# Substitutions in a minibinder against a gammaproteobacterial lipoprotein

The target is a lipoprotein from Gammaproteobacteria.

Target sequence: MTLPASCVKNLIQRTATALLTLSTLSGCQLEKQWYYPLQVSLQDNQPCFAVPADSVGPHDSLQNRGIIVSRQSSQQWDIVWTSPDSHPLPALLPGQCVTYPQAAWQAGNDAVMMGVSLNHDQERRKYSHEFSLANTPDGRLILRP

Starting minibinder: QPRWIMIELRLPSPAGQIRIPGYLFDDIDDRELLEELEYLAEAGREKDPERIAELPPEEIEVVITANGRRYRSSLGELMRRLEERRRRQ

A model of the two together, with the target as the first chain:
Amino acid sequence: MTLPASCVKNLIQRTATALLTLSTLSGCQLEKQWYYPLQVSLQDNQPCFAVPADSVGPHDSLQNRGIIVSRQSSQQWDIVWTSPDSHPLPALLPGQCVTYPQAAWQAGNDAVMMGVSLNHDQERRKYSHEFSLANTPDGRLILRP
Amino acid sequence: QPRWIMIELRLPSPAGQIRIPGYLFDDIDDRELLEELEYLAEAGREKDPERIAELPPEEIEVVITANGRRYRSSLGELMRRLEERRRRQ
């Protein structure tokens, strides 16, 4: 498993094999953006998610493809909520966060993936973030660092 | 709405098992699945405080959840199966 493990490290360790270095550099070009960073903040006592404005062009149209929420336990990650087909999804604008109140957010270690189509499905992206929610003593949710 | 496949990689570490979730659209092909598995394995190694430089793929457990069903294998077994299918196509 050399290609994603340390492209820079592999190149340094293998500088003596110049011709095979071209094959290794091809592997480095396979380090595409598999997950785009999703911005997470708090709004109205729940997480609020935004597509970073600098991740898209100024004229890109964004379509919300839904969200999946996973929660980590000591044993595994489990899907705890997915956005339902029966309701419209919040519209996406670059840098503007949206909420999913039906997810019934609670304290825990969560991972979120929001699917986004750009320009009428010319490109599909996965925006994700792993975060922890905690309760304050008065029962409000906060993001833990 | 698209249906998703959830993948969890479980990497052993002296500090405790590291679990990395991954997500795929259900219409991707075997090449994209292999690339996602490789990406998640690297992400897991980067999270390991012990920074184990090389971990045999057979020691990495992979749990795939699709259509409400759960499939368990190792990274090594899955990579071999998917590579064999790719070569036949």

All structures and effects on binding described here are computed predictions, not measurements.

## The periphery and the target's I68–M113 patch

The first mutant carries D30A and S74P, at binder positions with no stable target contact. With the starting design as the baseline, the pair raises predicted affinity, and the mutant becomes the incumbent, the design on which further substitutions are made. The binder shifts on the target, but neither new residue makes a lasting contact that would explain the gain.

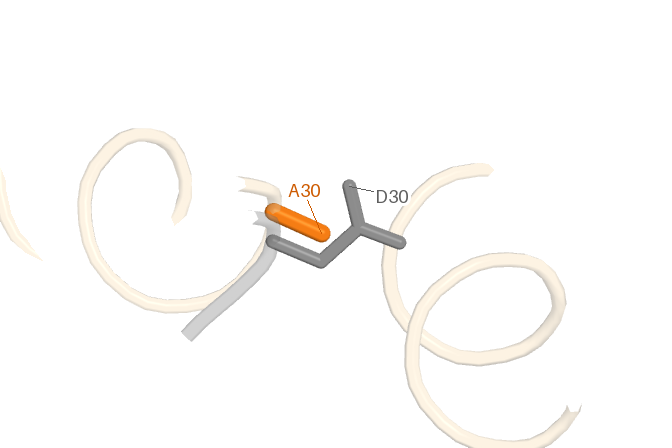
D30A is shown with the old side chain in gray and the new in orange; target residues, blue in other close-ups, are too distant to be drawn. Here and below, any dashes link polar atoms that lie close in one sampled model; only those that persist from model to model count as bonds in the text.

A15D and I20V alter binder positions outside the interface, while Y23F changes a tyrosine that lies against target Y35, I68 and M113 and hydrogen-bonds to target S70. In the model, the combination probably impairs recognition severely. No reliable complex emerges, so the loss cannot be traced to one substitution.

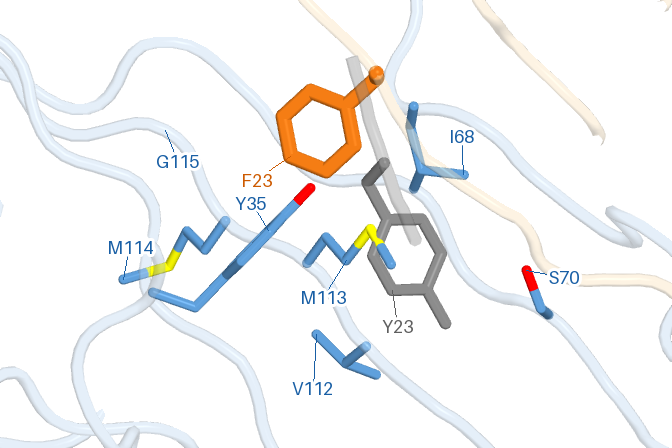
Y23F is shown among target Y35, I68, S70 and M113.

## The target strand around W77

M6L, E8Q, R19F and R70E come together. Binder M6 rests on target W77 to I79, and binder E8 hydrogen-bonds to the target's W77 backbone. Binder R19 bonds to the backbone of target S74 and Q75, and binder R70 engages target Q76 and D78. The set strengthens predicted binding and is carried forward. In a shifted pose, L6 keeps its predecessor's packing and Q8 the backbone bond, F19 lies against target Q75 and Q76, and E70 retains only the bond to target Q76. Less charge around this largely uncharged stretch may help, although no substitution is isolated.

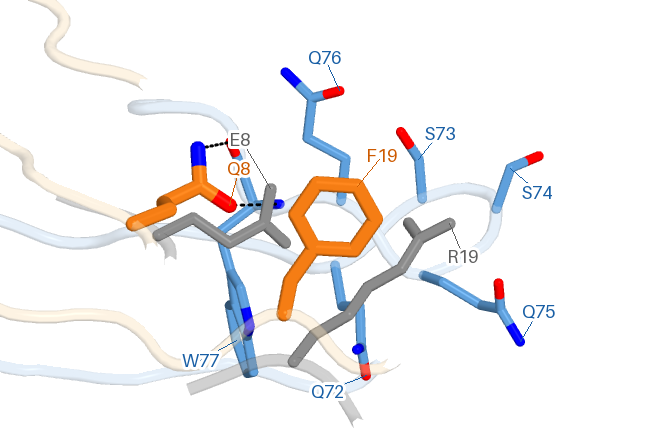
R19F and E8Q are shown beside target Q72 to W77.

F19Y, P21L, G22Y and D27Y follow. Binder F19 contacts target Q75 and Q76, P21 rests on target W77, G22 grazes target Y35, and D27 forms a salt bridge with target R124. In short, the prediction is likely much worse binding. The binder has no dependable placement, possibly because the larger side chains crowd the interface.

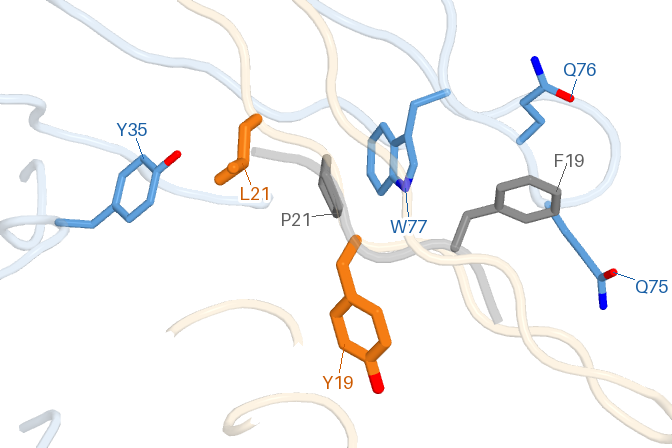
F19Y and P21L are laid onto the earlier pose, near target Y35, Q75, Q76 and W77.

L6R and F19R replace binder side chains that lie along target W77 to I79 and target Q75 and Q76, respectively. This mutant is predicted to perform far worse than the incumbent and yields no trustworthy complex. Earlier designs accommodate binder R19, so a charge in the hydrophobic contact at position 6 is the more suspect change.

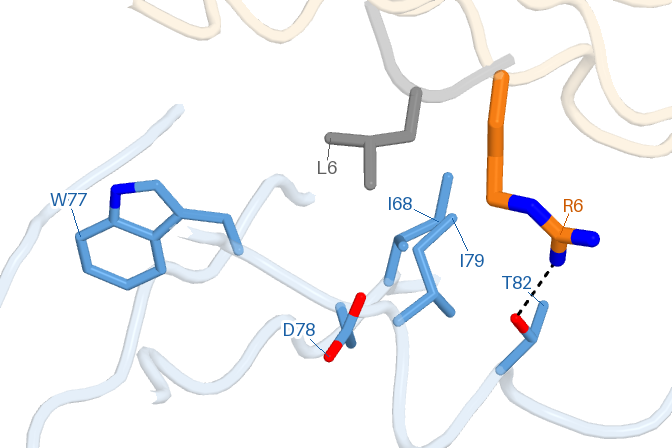
L6R is shown with target I68, W77, D78, I79 and T82.

## Around target W34 and Y35

Q17H and G22Y alter binder residues that only brush target Q75 and Y35, respectively. The modelled interface is likely far poorer than the incumbent's, and its geometry is uncertain. Both mutants containing G22Y fare badly, suggesting that this strand position has no room for a ring, though the substitution is never tested alone.

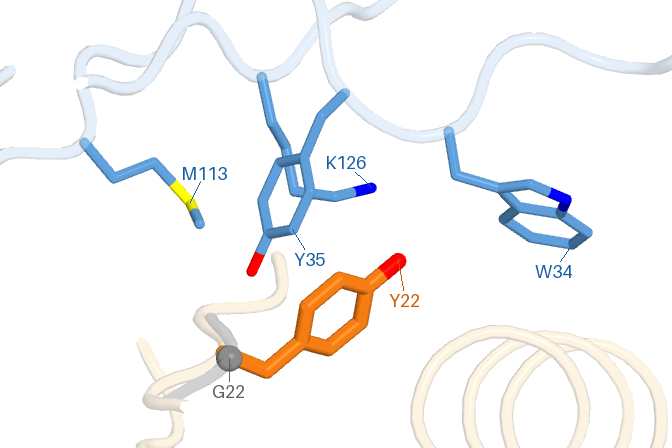
G22Y is shown near target W34, Y35, M113 and K126.

The next mutant combines F19R, beside target Q75 and Q76, with E36D and Y39Q in the binder's first helix. Binder E36 hydrogen-bonds to target W34 and Y35 and pairs with target K126, while binder Y39 leans on the same two aromatic residues. Relative to the incumbent, the set sharply lowers predicted affinity. No reliable pose is available to inspect, but disturbing two contact regions at once is a plausible cause.

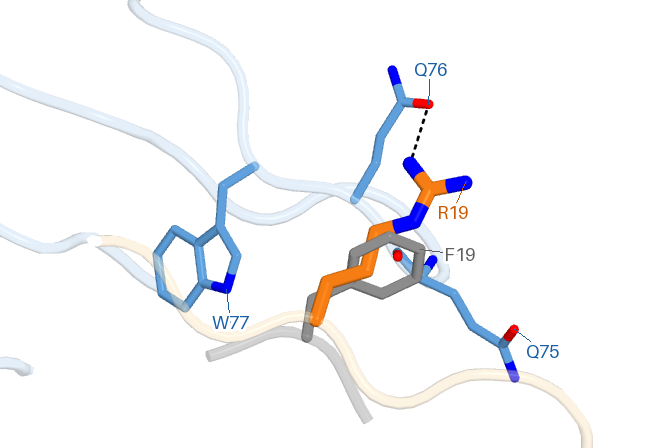
F19R is shown beside target Q75, Q76 and W77.

E36D and Y39F make conservative changes to those same helix residues facing target W34 and Y35. According to the model, they probably impair recognition greatly. Binder F39 still contacts both aromatics, and D36 keeps the salt bridge to target K126 but loses the hydrogen bonds to target W34 and Y35. Aspartate, one methylene shorter than glutamate, may be unable to reach all these partners, although the missing tyrosine hydroxyl could also matter.

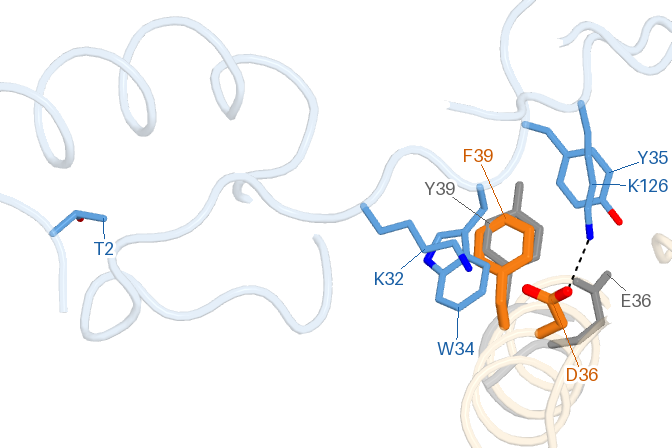
E36D and Y39F are shown with target K32, W34, Y35 and K126.

## Along target Q75 to I79

L6R, Q8M and F19R change the binder residues covering target Q75 to I79, including the glutamine bonded to the target's W77 backbone. Together they greatly weaken predicted binding, leaving no credible pose. The arginine pair already fares badly without Q8M, and methionine, which cannot reproduce the amide's hydrogen bonding, offers no rescue.

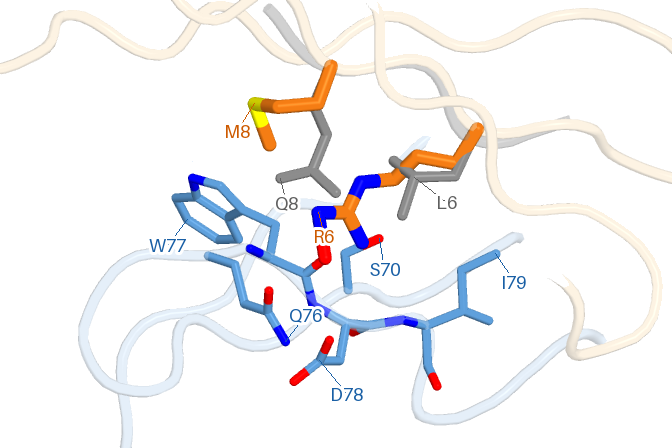
L6R and Q8M are shown with target S70 and Q76 to I79.

Q8E, F19R, Y39H and D48S come next. The first three positions touch target W77, target Q75 and Q76, and target W34 and Y35, respectively; binder D48 has no consistent partner. The computed verdict is likely much worse binding. H39 keeps its aromatic neighbours and R19 gains a salt bridge to target D78, but the binder moves. Binder positions 8 and 23 lose their hydrogen bonds to target W77 and Y35, respectively, and the new charge pair apparently cannot compensate.

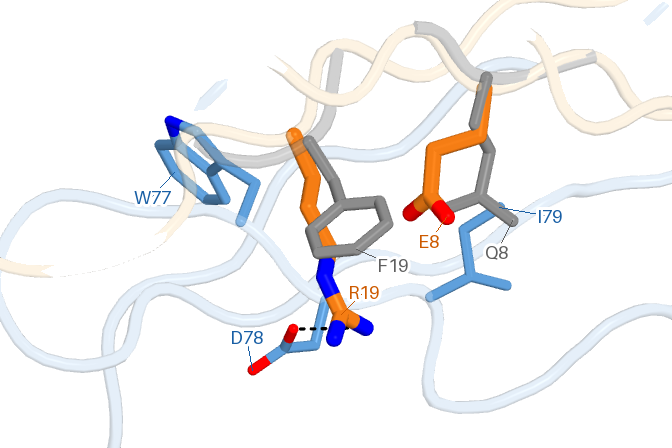
F19R and Q8E are shown near target W77, D78 and I79, with the old binder laid onto the new pose.

L24I and E70N replace a binder leucine that skims target K126 and a glutamate hydrogen-bonded to target Q76. The mutant is predicted to perform on par with the incumbent, which stays in place. The pose shifts and neither new residue holds a target contact, suggesting that the bond to target Q76 is dispensable.

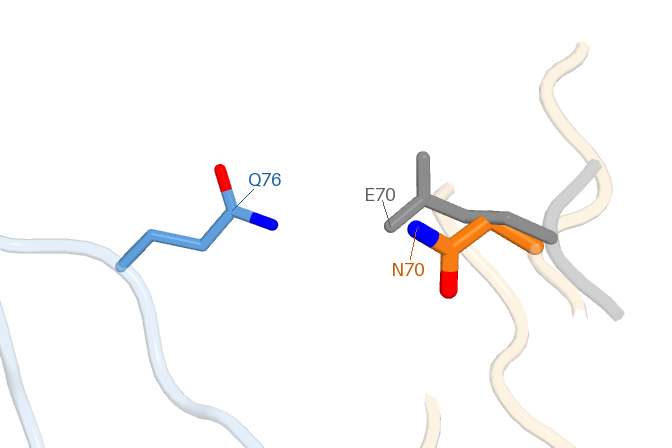
E70N is shown beside target Q76.

## The target's I68–M113 patch and outlying charges

Y23F is now paired with I28F. Binder Y23 sits on target I68 and M113 and hydrogen-bonds to target S70, whereas binder I28 has no regular contact. The predicted interface is likely better than the incumbent's, and both substitutions are kept. F23 gives up the bond to target S70, retains backbone bonds to target Y35 and K126, and extends its packing to target A111 and V112. Phenylalanine plausibly suits this nonpolar patch, although F28 could help indirectly from outside the interface. The earlier loss with Y23F thus probably reflects its companions or its background.

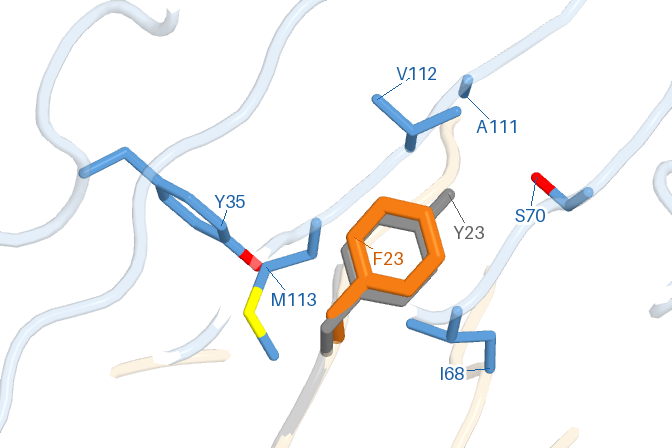
Y23F is shown among target Y35, I68, S70 and A111 to M113.

R3Q and D27Q neutralize binder loop residues that form salt bridges with target D85 and R124, respectively. Taking the incumbent as the baseline, the pair lowers predicted affinity. Q3 scarcely reaches target D85, and Q27 holds target R124 only through a backbone hydrogen bond. Complementary charge therefore seems useful at one or both sites.

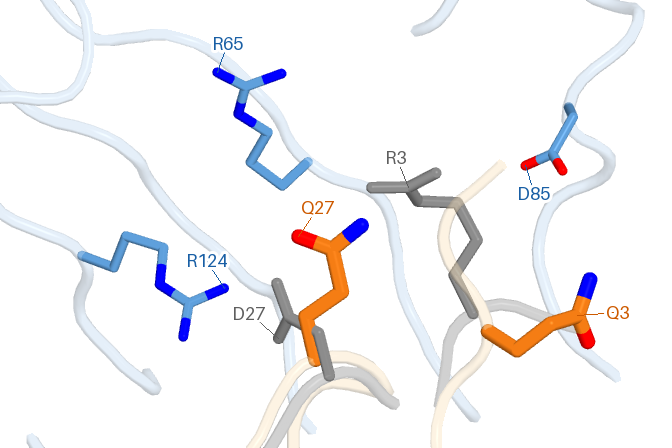
R3Q and D27Q are shown with target R65, D85 and R124.

P21D and F23Y change the binder proline on target W77 and the phenylalanine on the target's nonpolar patch. The model indicates that recognition is probably much impaired. Y23 regains the bond to target S70 but loses target A111 and V112, while D21 remains against target W77. Since earlier incumbents tolerate Y23, the size of the loss may owe more to placing a carboxylate against the indole ring.

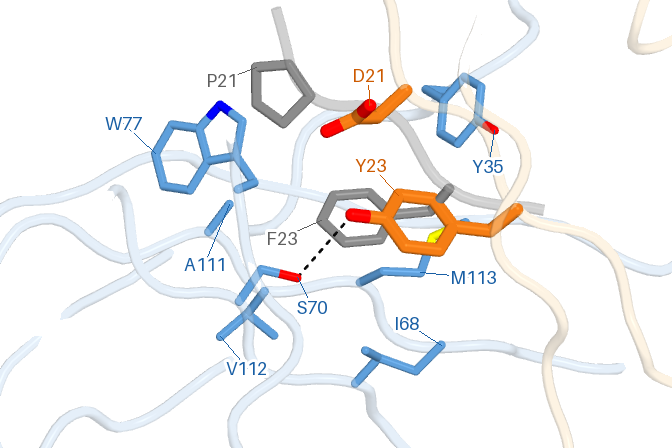
F23Y and P21D are shown with target I68, S70, W77 and A111 to M113.

D26P and L33M affect binder positions without persistent target contacts, and the accompanying E70R replaces the glutamate bonded to target Q76. The three strengthen predicted binding and give the new incumbent. Binder R70 restores the salt bridge to target D78, and F23 adds contact with target Y35. The charge pair may contribute, as may P26 by stiffening its loop, although P26 and M33 stay off the target. Position 70 has now changed in both directions within improved mutants, so its own effect is uncertain.

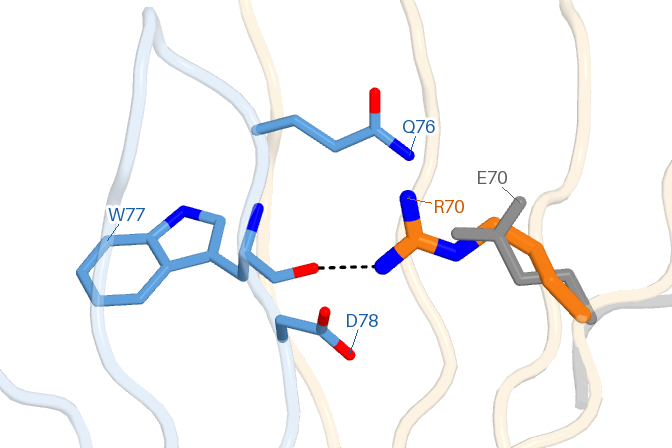
E70R is shown near target Q76, W77 and D78, with the old binder laid onto the new pose.

F19R, F23Y, E36D and A41P are combined. Binder F19 lines target Q75 to W77, F23 covers the nonpolar patch, and E36 engages target W34, Y35 and K126; binder A41 has no stable partner. In brief, predicted binding is likely far worse, and no dependable complex forms. The first three substitutions each appear in other poor mutants, and proline may also disrupt the binder's helix.

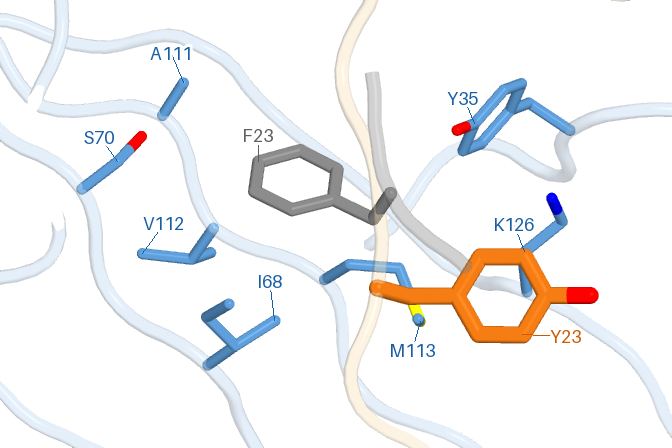
F23Y is laid onto the earlier pose, among target Y35, I68, S70, M113 and K126.

Q17S and F23I alter a binder glutamine that has a backbone hydrogen bond to target Q75, and the ring on target I68 and A111 to M113. The mutant is expected to perform far worse than the incumbent. In a shifted pose, S17 loses that bond, while I23 keeps its own backbone bonds but no longer reaches target A111 or V112. A short, branched side chain may fill the patch less well than a ring, though either substitution could contribute.

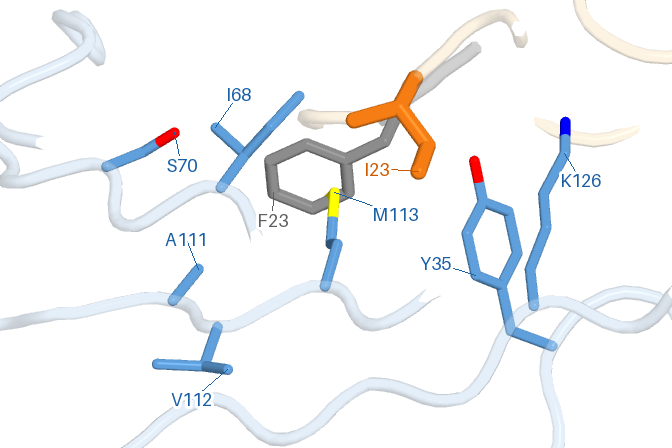
F23I is shown among target Y35, I68, A111 to M113 and K126.

## The interface as a whole

The best design overall is the incumbent formed by D26P, L33M and E70R. It is predicted to bind far better than the start, from which it differs by M6L, E8Q, R19F, Y23F, D26P, I28F, D30A, L33M and S74P.

Final sequence: QPRWILIQLRLPSPAGQIFIPGFLFPDFDAREMLEELEYLAEAGREKDPERIAELPPEEIEVVITANGRRYRSPLGELMRRLEERRRRQ

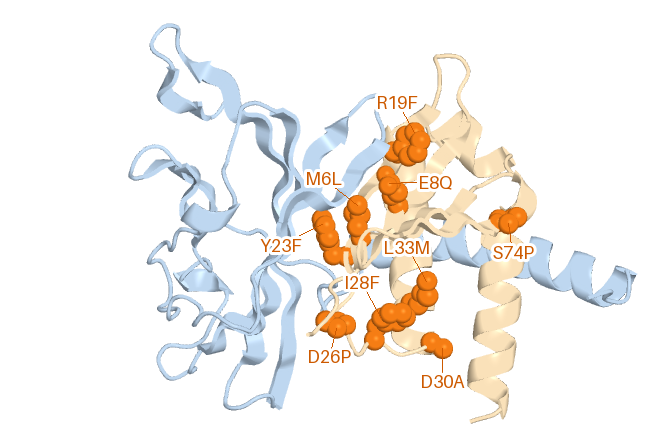
The final complex is shown with the target in pale blue, the binder in pale orange and the side chains that differ from the start as orange spheres.

The predictions favor a binder that covers the target's nonpolar surface with aromatic rings: F23 on target I68 and A111 to M113, flanked by the binder's unvaried W4 and F25. Along target Q75 to I79, they favor uncharged binder residues, with L6, F19 and P21 supplying packing and Q8 bonding to the target's W77 backbone. At target W34 and Y35, the preferred binder pair is a long, hydrogen-bonding E36 and an aromatic Y39. Complementary charges surround these contacts, including binder D27 with target R124 and, less decisively, binder R70 with target D78.

The predictions disfavor mutants that put arginine at binder position 6 or 19, aspartate at 21, a bulky ring at 22, isoleucine at 23 or a shorter acid at 36, or that neutralize positions 3 and 27 together. Because every mutant carries several substitutions, each single-position preference remains an inference.